Client: The target is a bacterial DNA polymerase.

Target sequence: MESINIDIESFSSVDLSKCGVYRYASSPDFDILLFGYSVDGGDVHVVDLCQGEEIPADIVAALSDDSVIKWSYNNNFERVSLSNYFGTWFEPGNWRCTMVWAAYLGLPRSLEDVGAVLGLEKQKLSEGKDLIRYFCVPCKPTKANGGRTRNLPGHDREKWERFKAYTGTADAVCIKLREGIRSGILSGG

Starting minibinder: MTIKERAIEVYNKLMKIYKDHEGEPIGKKVYNLATFFKDYIDDDDEEELEFVLQDVEYILEFVQQ

Computed backbone of the complex, before any changes:
Amino acid sequence: MESINIDIESFSSVDLSKCGVYRYASSPDFDILLFGYSVDGGDVHVVDLCQGEEIPADIVAALSDDSVIKWSYNNNFERVSLSNYFGTWFEPGNWRCTMVWAAYLGLPRSLEDVGAVLGLEKQKLSEGKDLIRYFCVPCKPTKANGGRTRNLPGHDREKWERFKAYTGTADAVCIKLREGIRSGILSGG
Amino acid sequence: MTIKERAIEVYNKLMKIYKDHEGEPIGKKVYNLATFFKDYIDDDDEEELEFVLQDVEYILEFVQQ
């Protein structure tokens, strides 16, 4: 195992954009919902942590392995979130951010728009924003929703299945971007 | 040297490469990176700046060959 691409989906009542990832991930209600990964650019696997699936032991070990490069889009988010989830600090020096390479190449900052430029399934990516808002951000309590402040998989199973598909597609975008860099397609400028 | 001082030095190297290659594809790519990176330099989150910096430095080394 030389590298792993990682993409997570999480919940926190803390506003990430206002408070930063350390406050977001240290919230008492912080939770990781989905863990998407690909070993050495291979098939994408999505672990449904909400259904009690477990991240494989060799994948957990890879997060701490200095010989394994961890790739993610906006990688400081994944590293800090996973450090909090596992109760251990992951060293930053072997984590790489595909978002910085996307910026170099003049790609859009949103993963949806990067996927569209790279020719990946745009509809699944565009649905991701709505699904993140539904599962990952507190909802407004209403009479219709029984006063709840968080949507769980059981509140909409169809949206949950689409959210898992989104997570797999997002990881595929990061893999394709990294492969384009390695093949020299992106250095042809 | 502080993280911010290192970041400013790297930013200045990117801007020099941009100016030396203005109108060329490599100049455009370096400019895109530099403008993205400047947002992190101007922010108060020095830990996030440090993480972005290591990838920017990696790309700078790639560009300079």
């Amino acid at each position: 195992m030389e590298s792993i691409n990682i993409d997570i989906e999480s919940f926190s009542s803390v506003d990430l954009s206002k408070c930063g990832v350390y406050r977001y991930a240290s919230s008492p209600d912080f939770d990781i919902l989905l863990f998407g990964y690909s070993v050495d650019g291979g098939d994408v696997h999505v672990v449904d942590l909400c259904q009690g699936e477990e991240i494989p032991a060799d994948i957990v070990a890879a997060l701490s392995d200095d010989s394994v490069i961890k790739w993610s889009y906006n990688n400081n988010f994944e590293r800090v979130s996973l450090s909090n989830y596992f109760g251990t600090w992951f060293e930053p020096g072997n984590w790489r951010c595909t978002m910085v390479w996307a910026a170099y190449l003049g790609l859009p900052r949103s993963l949806e728009d990067v996927g569209a430029v790279l020719g990946l399934e745009k509809q699944k990516l565009s649905e991701g924003k709505d699904l993140i808002r539904y599962f990952c951000v507190p909802c407004k309590p209403t009479k219709a929703n029984g006063g709840r402040t968080r949507n769980l998989p059981g509140h909409d199973r169809e949206k949950w299945e689409r959210f898992k598909a989104y997570t797999g597609t997002a990881d595929a975008v990061c893999i394709k971007l990294r492969e384009g860099i390695r093949s020299g397609i992106l250095s042809g400028g | 040297m502080t993280i911010k001082e290192r970041a400013i030095e790297v930013y200045n190297k990117l801007m020099k490469i941009y100016k030396d290659h203005e109108g060329e594809p490599i100049g455009k790519k370096v400019y895109n990176l530099a403008t993205f990176f400047k947002d992190y330099i101007d922010d108060d989150d020095e830990e996030e700046l440090e993480f972005v910096l290591q990838d920017v430095e990696y790309i700078l080394e790639f560009v300079q060959q």

Consultant: All structures here are computed, and each effect reflects a model's assessment of the interface rather than a measurement.

Client: What happens with K to M at position 29 and V to A at position 30?

Consultant: The binder's K29 rests against the target's Y104, which V30 only grazes. Predicted binding is reduced. Both replacements keep those contacts, but the binder's F51 loses the target's R79. Losing charge or helix packing may matter, though the contacts don't settle it.

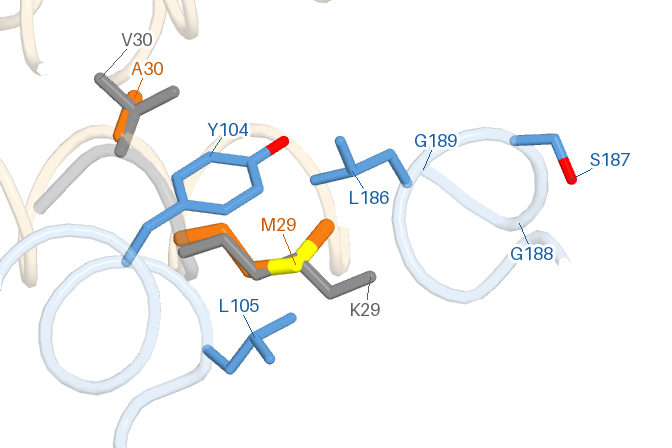
K to M at position 29 and V to A at position 30 near target Y104, with old side chains gray, new ones orange and target residues blue. Only one of the repeated predictions is pictured each time, with dashes for its possible hydrogen bonds; the text goes by what most predictions agree on, which may be fewer bonds.

Client: And P to M at position 25, with F to W at position 62?

Consultant: P25 has no lasting target contact, while F62 lies against the target's W101 and S187. Predicted binding is unchanged. M25 brushes the target's G189, and W62 keeps W101 while trading S187 for L186, suggesting room for a larger ring.

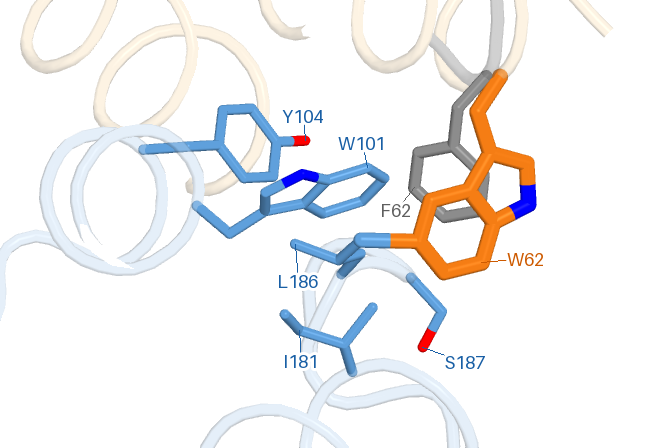
F to W at position 62, with target W101, L186 and S187.

Client: What about I to Y at position 26, F to W at 36 and E to D at 47?

Consultant: I26 grazes the target's Y104, F36 covers its M99, V100, A103 and R109, and E47 hydrogen-bonds to its Y22. This variant is predicted to destabilize the complex. Y26 still only grazes Y104, W36 loses R109, and the shorter D47 leaves Y22. Either loss could contribute.

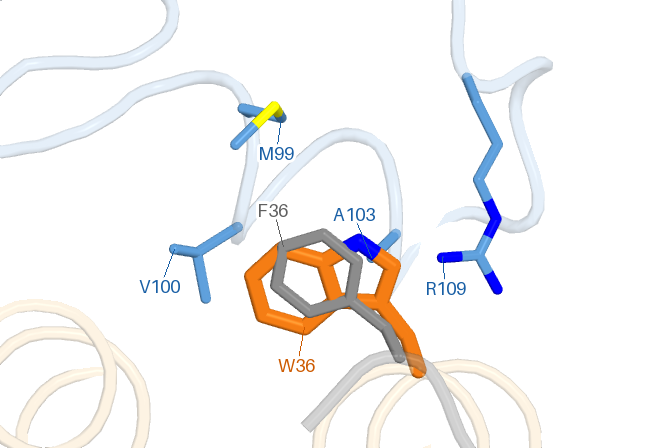
F to W at position 36, with target M99, V100, A103 and R109.

Client: Suppose we combine K to R at position 29, E to D at 47 and Q to L at 54?

Consultant: K29 and E47 meet the target's Y104 and Y22, and Q54 hydrogen-bonds to its backbone at P92 and W95. Predicted binding stays about the same. R29 adds a hydrogen bond to Y104, while D47 and L54 lose theirs but touch Y22 and P92. Gains and losses may cancel, or each may be minor.

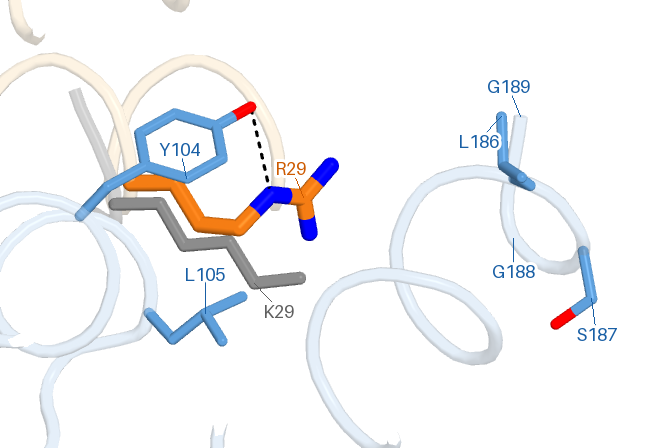
K to R at position 29, beside target Y104 and L105.

Client: How about P to Y at position 25, K to L at 29 and I to F at 59?

Consultant: P25 sits clear of the target, K29 touches its Y104, and I59 nestles among its V100, W101 and Y104. Predicted binding is greatly reduced. No reliable binding arrangement emerges. A rigid ring might crowd I59's hydrophobic niche, but the mutations can't be separated.

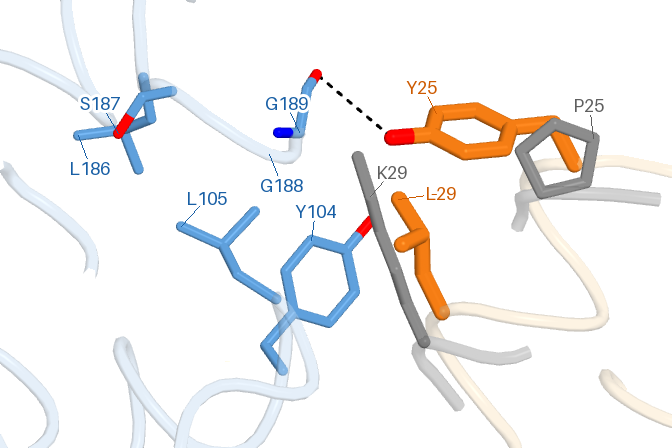
K to L at position 29 and P to Y at position 25, near target Y104 and L105.

Client: And F to W at position 36, E to R at 47 and F to N at 62?

Consultant: F36 spans the target's M99, V100, A103 and R109, E47 bonds to its Y22, and F62 meets its W101 and S187. The combination is predicted to destabilize the complex. W36 again misses R109, R47 touches Y22 without bonding, and the small, polar N62 leaves W101. Lost aromatic packing is a plausible cause.

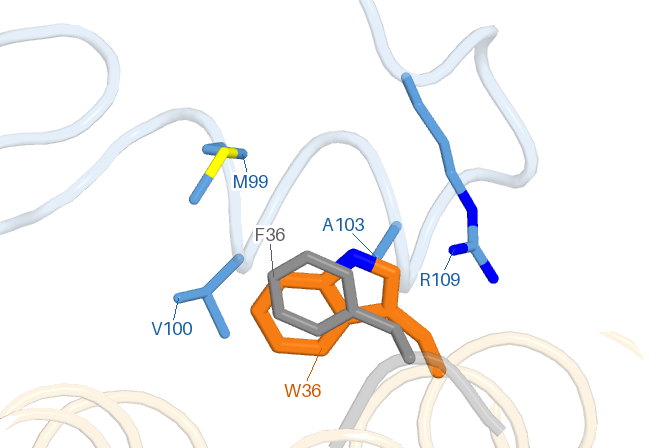
F to W at position 36, facing target V100, A103 and R109.

Client: What of K to I at position 29, D to E at 55 and Y to D at 58?

Consultant: K29 touches the target's Y104 and Y58 its W101. D55 lies along the target's R96, C97 and V100, bonding to the C97 backbone. Predicted binding is sharply reduced. The model cannot place the binder with confidence. Replacing a ring with a charge beside W101 may be costly, but that is conjecture.

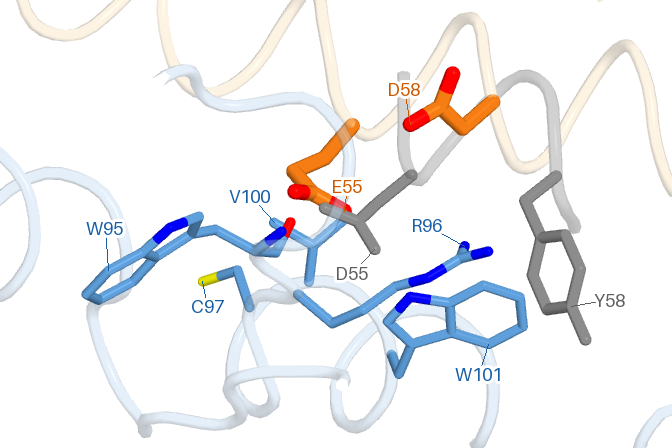
D to E at position 55 and Y to D at position 58, near target R96, C97 and W101.

Client: How do K to R at position 29, D to N at 55 and F to Y at 62 fare?

Consultant: K29 contacts the target's Y104, D55 its C97 backbone, and F62 its W101 and S187. Predicted binding is improved, making this the running best. R29 extends to the target's L105 and bonds to its G189 backbone. N55 keeps the C97 bond, and Y62 keeps W101. A neutral amide may be easier to bury than aspartate, but no single mutation earns the credit, and R29 appeared earlier without a net gain.

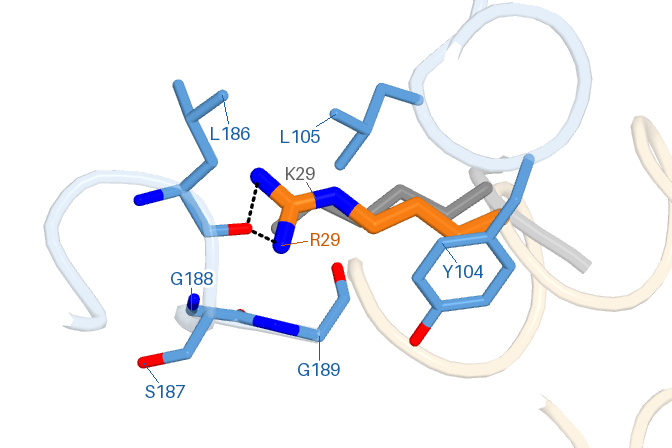
K to R at position 29, with target Y104, L105 and G189.

Client: From there, what about N to Q at position 55 and V to I at position 63?

Consultant: N55 bonds to the target's C97 backbone, and V63 touches its Y104. The pair is predicted to stabilize the complex and becomes the running best. Q55 bonds to the target backbone at both W95 and C97, while I63 stays on Y104. The binder's R29, E48 and Y58 gain hydrogen bonds to the target's Y104, N76 and R96, respectively, though Q54 loses its bond to P92. Glutamine's reach and isoleucine's bulk may both help.

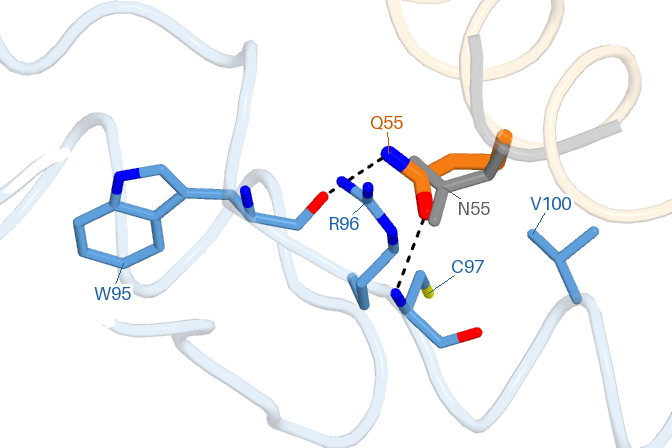
N to Q at position 55, with target W95, R96, C97 and V100.

Client: And P to I at position 25, E to D at 47 and Q to L at 54?

Consultant: P25 makes no stable contact, E47 leans on the target's Y22, and Q54 on its P92. Predicted binding is unchanged. I25 stays clear, and D47 and L54 keep the same partners, although the binder's R29 and E48 lose their bonds to Y104 and N76. The mutated positions seem tolerant.

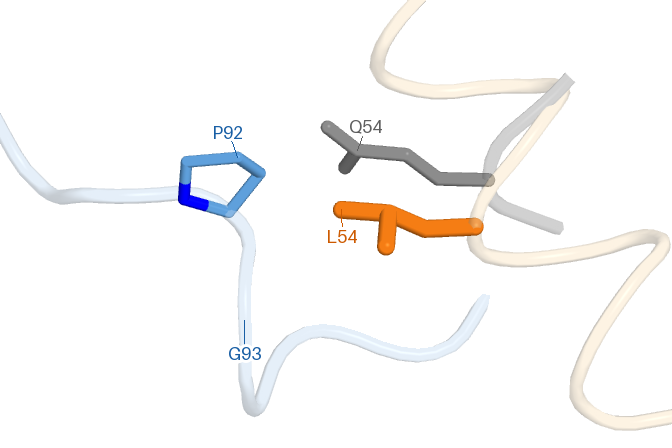
Q to L at position 54, beside target P92 and G93.

Client: What about I to E at position 26, with E to D at position 47?

Consultant: I26 skims the target's Y104, and E47 touches its Y22. The variant leaves predicted binding essentially unchanged. D47 keeps Y22, and E26 gains a hydrogen bond to Y104 as the binder's R29 loses one, perhaps an even exchange.

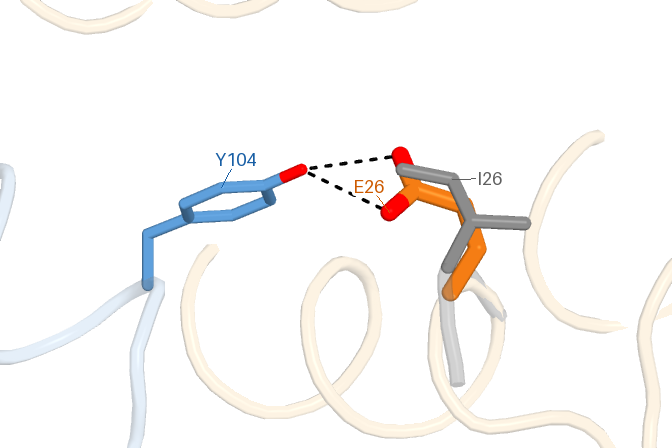
I to E at position 26, beside target Y104.

Client: Consider F to P at position 36, Y to L at 40 and Y to R at 62.

Consultant: F36 covers the target's V100, A103 and R109, Y40 brushes its M99, and Y62 rests on its W101. These mutations are predicted to destabilize the complex severely. R62 keeps W101, but P36 and L40 lose contact, and the salt bridge from binder D39 to target R109 disappears. Proline removes the ring and probably distorts the second helix.

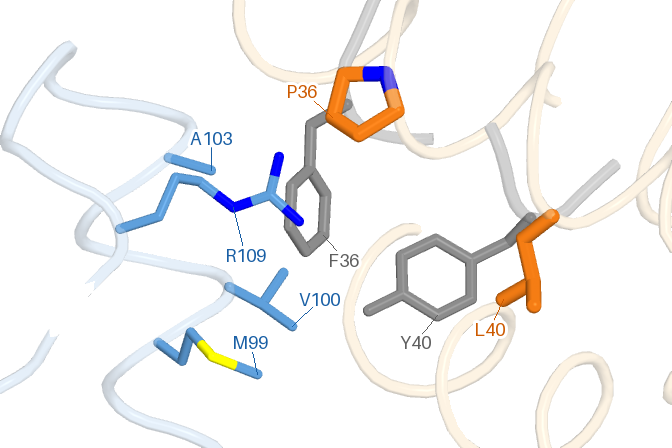
F to P at position 36 and Y to L at position 40, near target M99, V100, A103 and R109.

Client: And N to L at position 32, with F to T at position 51?

Consultant: N32 lightly touches the target from A103 to G106, while F51 sits against its N75, N76, R79 and P92. Predicted binding is greatly reduced. L32 remains peripheral. T51 hydrogen-bonds to N76 but loses the other three partners, suggesting that one polar bond cannot replace a broad ring.

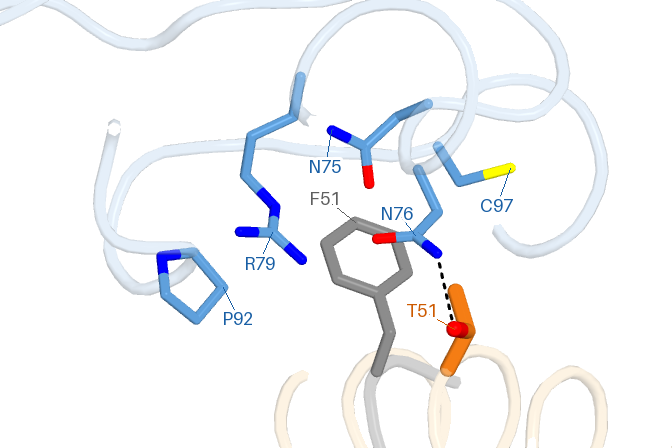
F to T at position 51, with target N75, N76, R79 and P92.

Client: How about L to V at position 33, D to R at 39 and Y to F at 62?

Consultant: L33 touches the target's Y104, D39 forms a salt bridge with its R109, and Y62 meets its W101. Predicted binding is reduced. V33 and F62 keep their partners, but R39 puts a positive charge beside R109. Repulsion is a likely contributor, and several hydrogen bonds elsewhere also vanish.

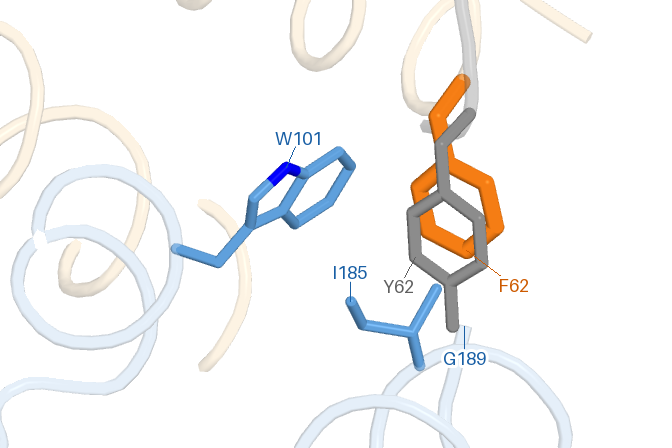
Y to F at position 62, with target W101 and I185.

Client: And L to Y at position 33, with F to W at position 51?

Consultant: L33 lies against the target's Y104, and F51 against its N75, N76, R79 and P92. The pair is predicted to destabilize the complex strongly. No trustworthy arrangement is found. Both side chains grow, so either might overfill its space.

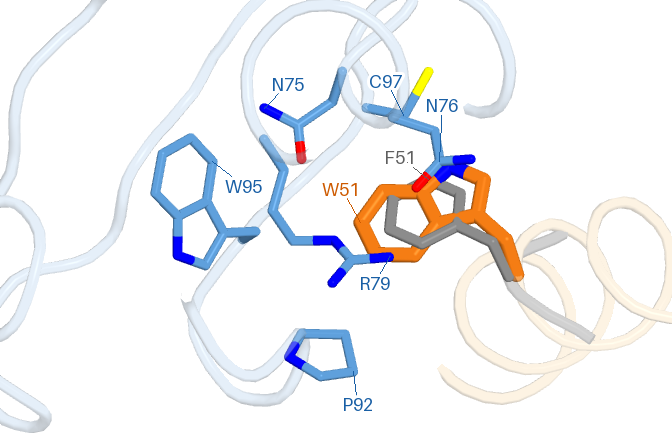
F to W at position 51, near target N75, N76, R79 and P92.

Client: Which design is best overall?

Consultant: The one carrying R29, Q55, Y62 and I63. Its predicted binding is greatly improved over the start, with a confidently modelled interface.

Final sequence: MTIKERAIEVYNKLMKIYKDHEGEPIGKRVYNLATFFKDYIDDDDEEELEFVLQQVEYILEYIQQ

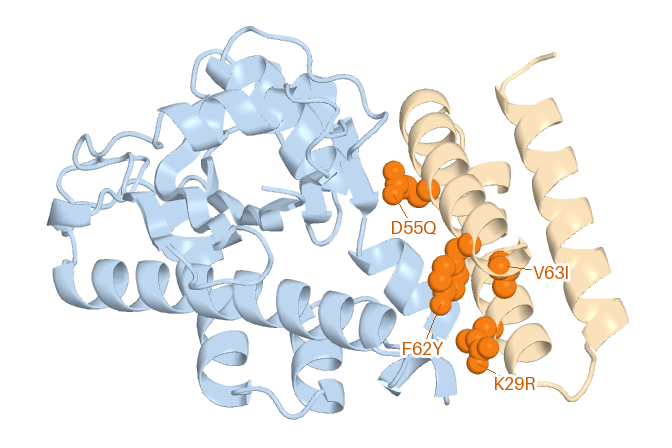
The final complex, with the target pale blue, the binder pale orange and the side chains that differ from the start as orange spheres.

Client: What does this target want from a binder?

Consultant: The predictions favor hydrophobic cover over the target's V100, W101 and Y104, supplied by the binder's L33, I59 and I63, with an aromatic at 62. They favor phenylalanine at 36, against the target's A103 and R109, and at 51, against its R79 and P92.

Around these, the favored binder has glutamine at 55 to bond with the target's W95 and C97 backbone, aspartate at 39 for R109, arginine at 29 for Y104, and tyrosine at 58 for R96. Binder positions 25, 26, 47 and 54 look more forgiving.

The predictions disfavor proline or tryptophan at 36, resizing the ring at 51, larger rings at 33 or 59, an acid at 58 and positive charge at 39. All these mutations came in combinations, so their individual effects remain inferences.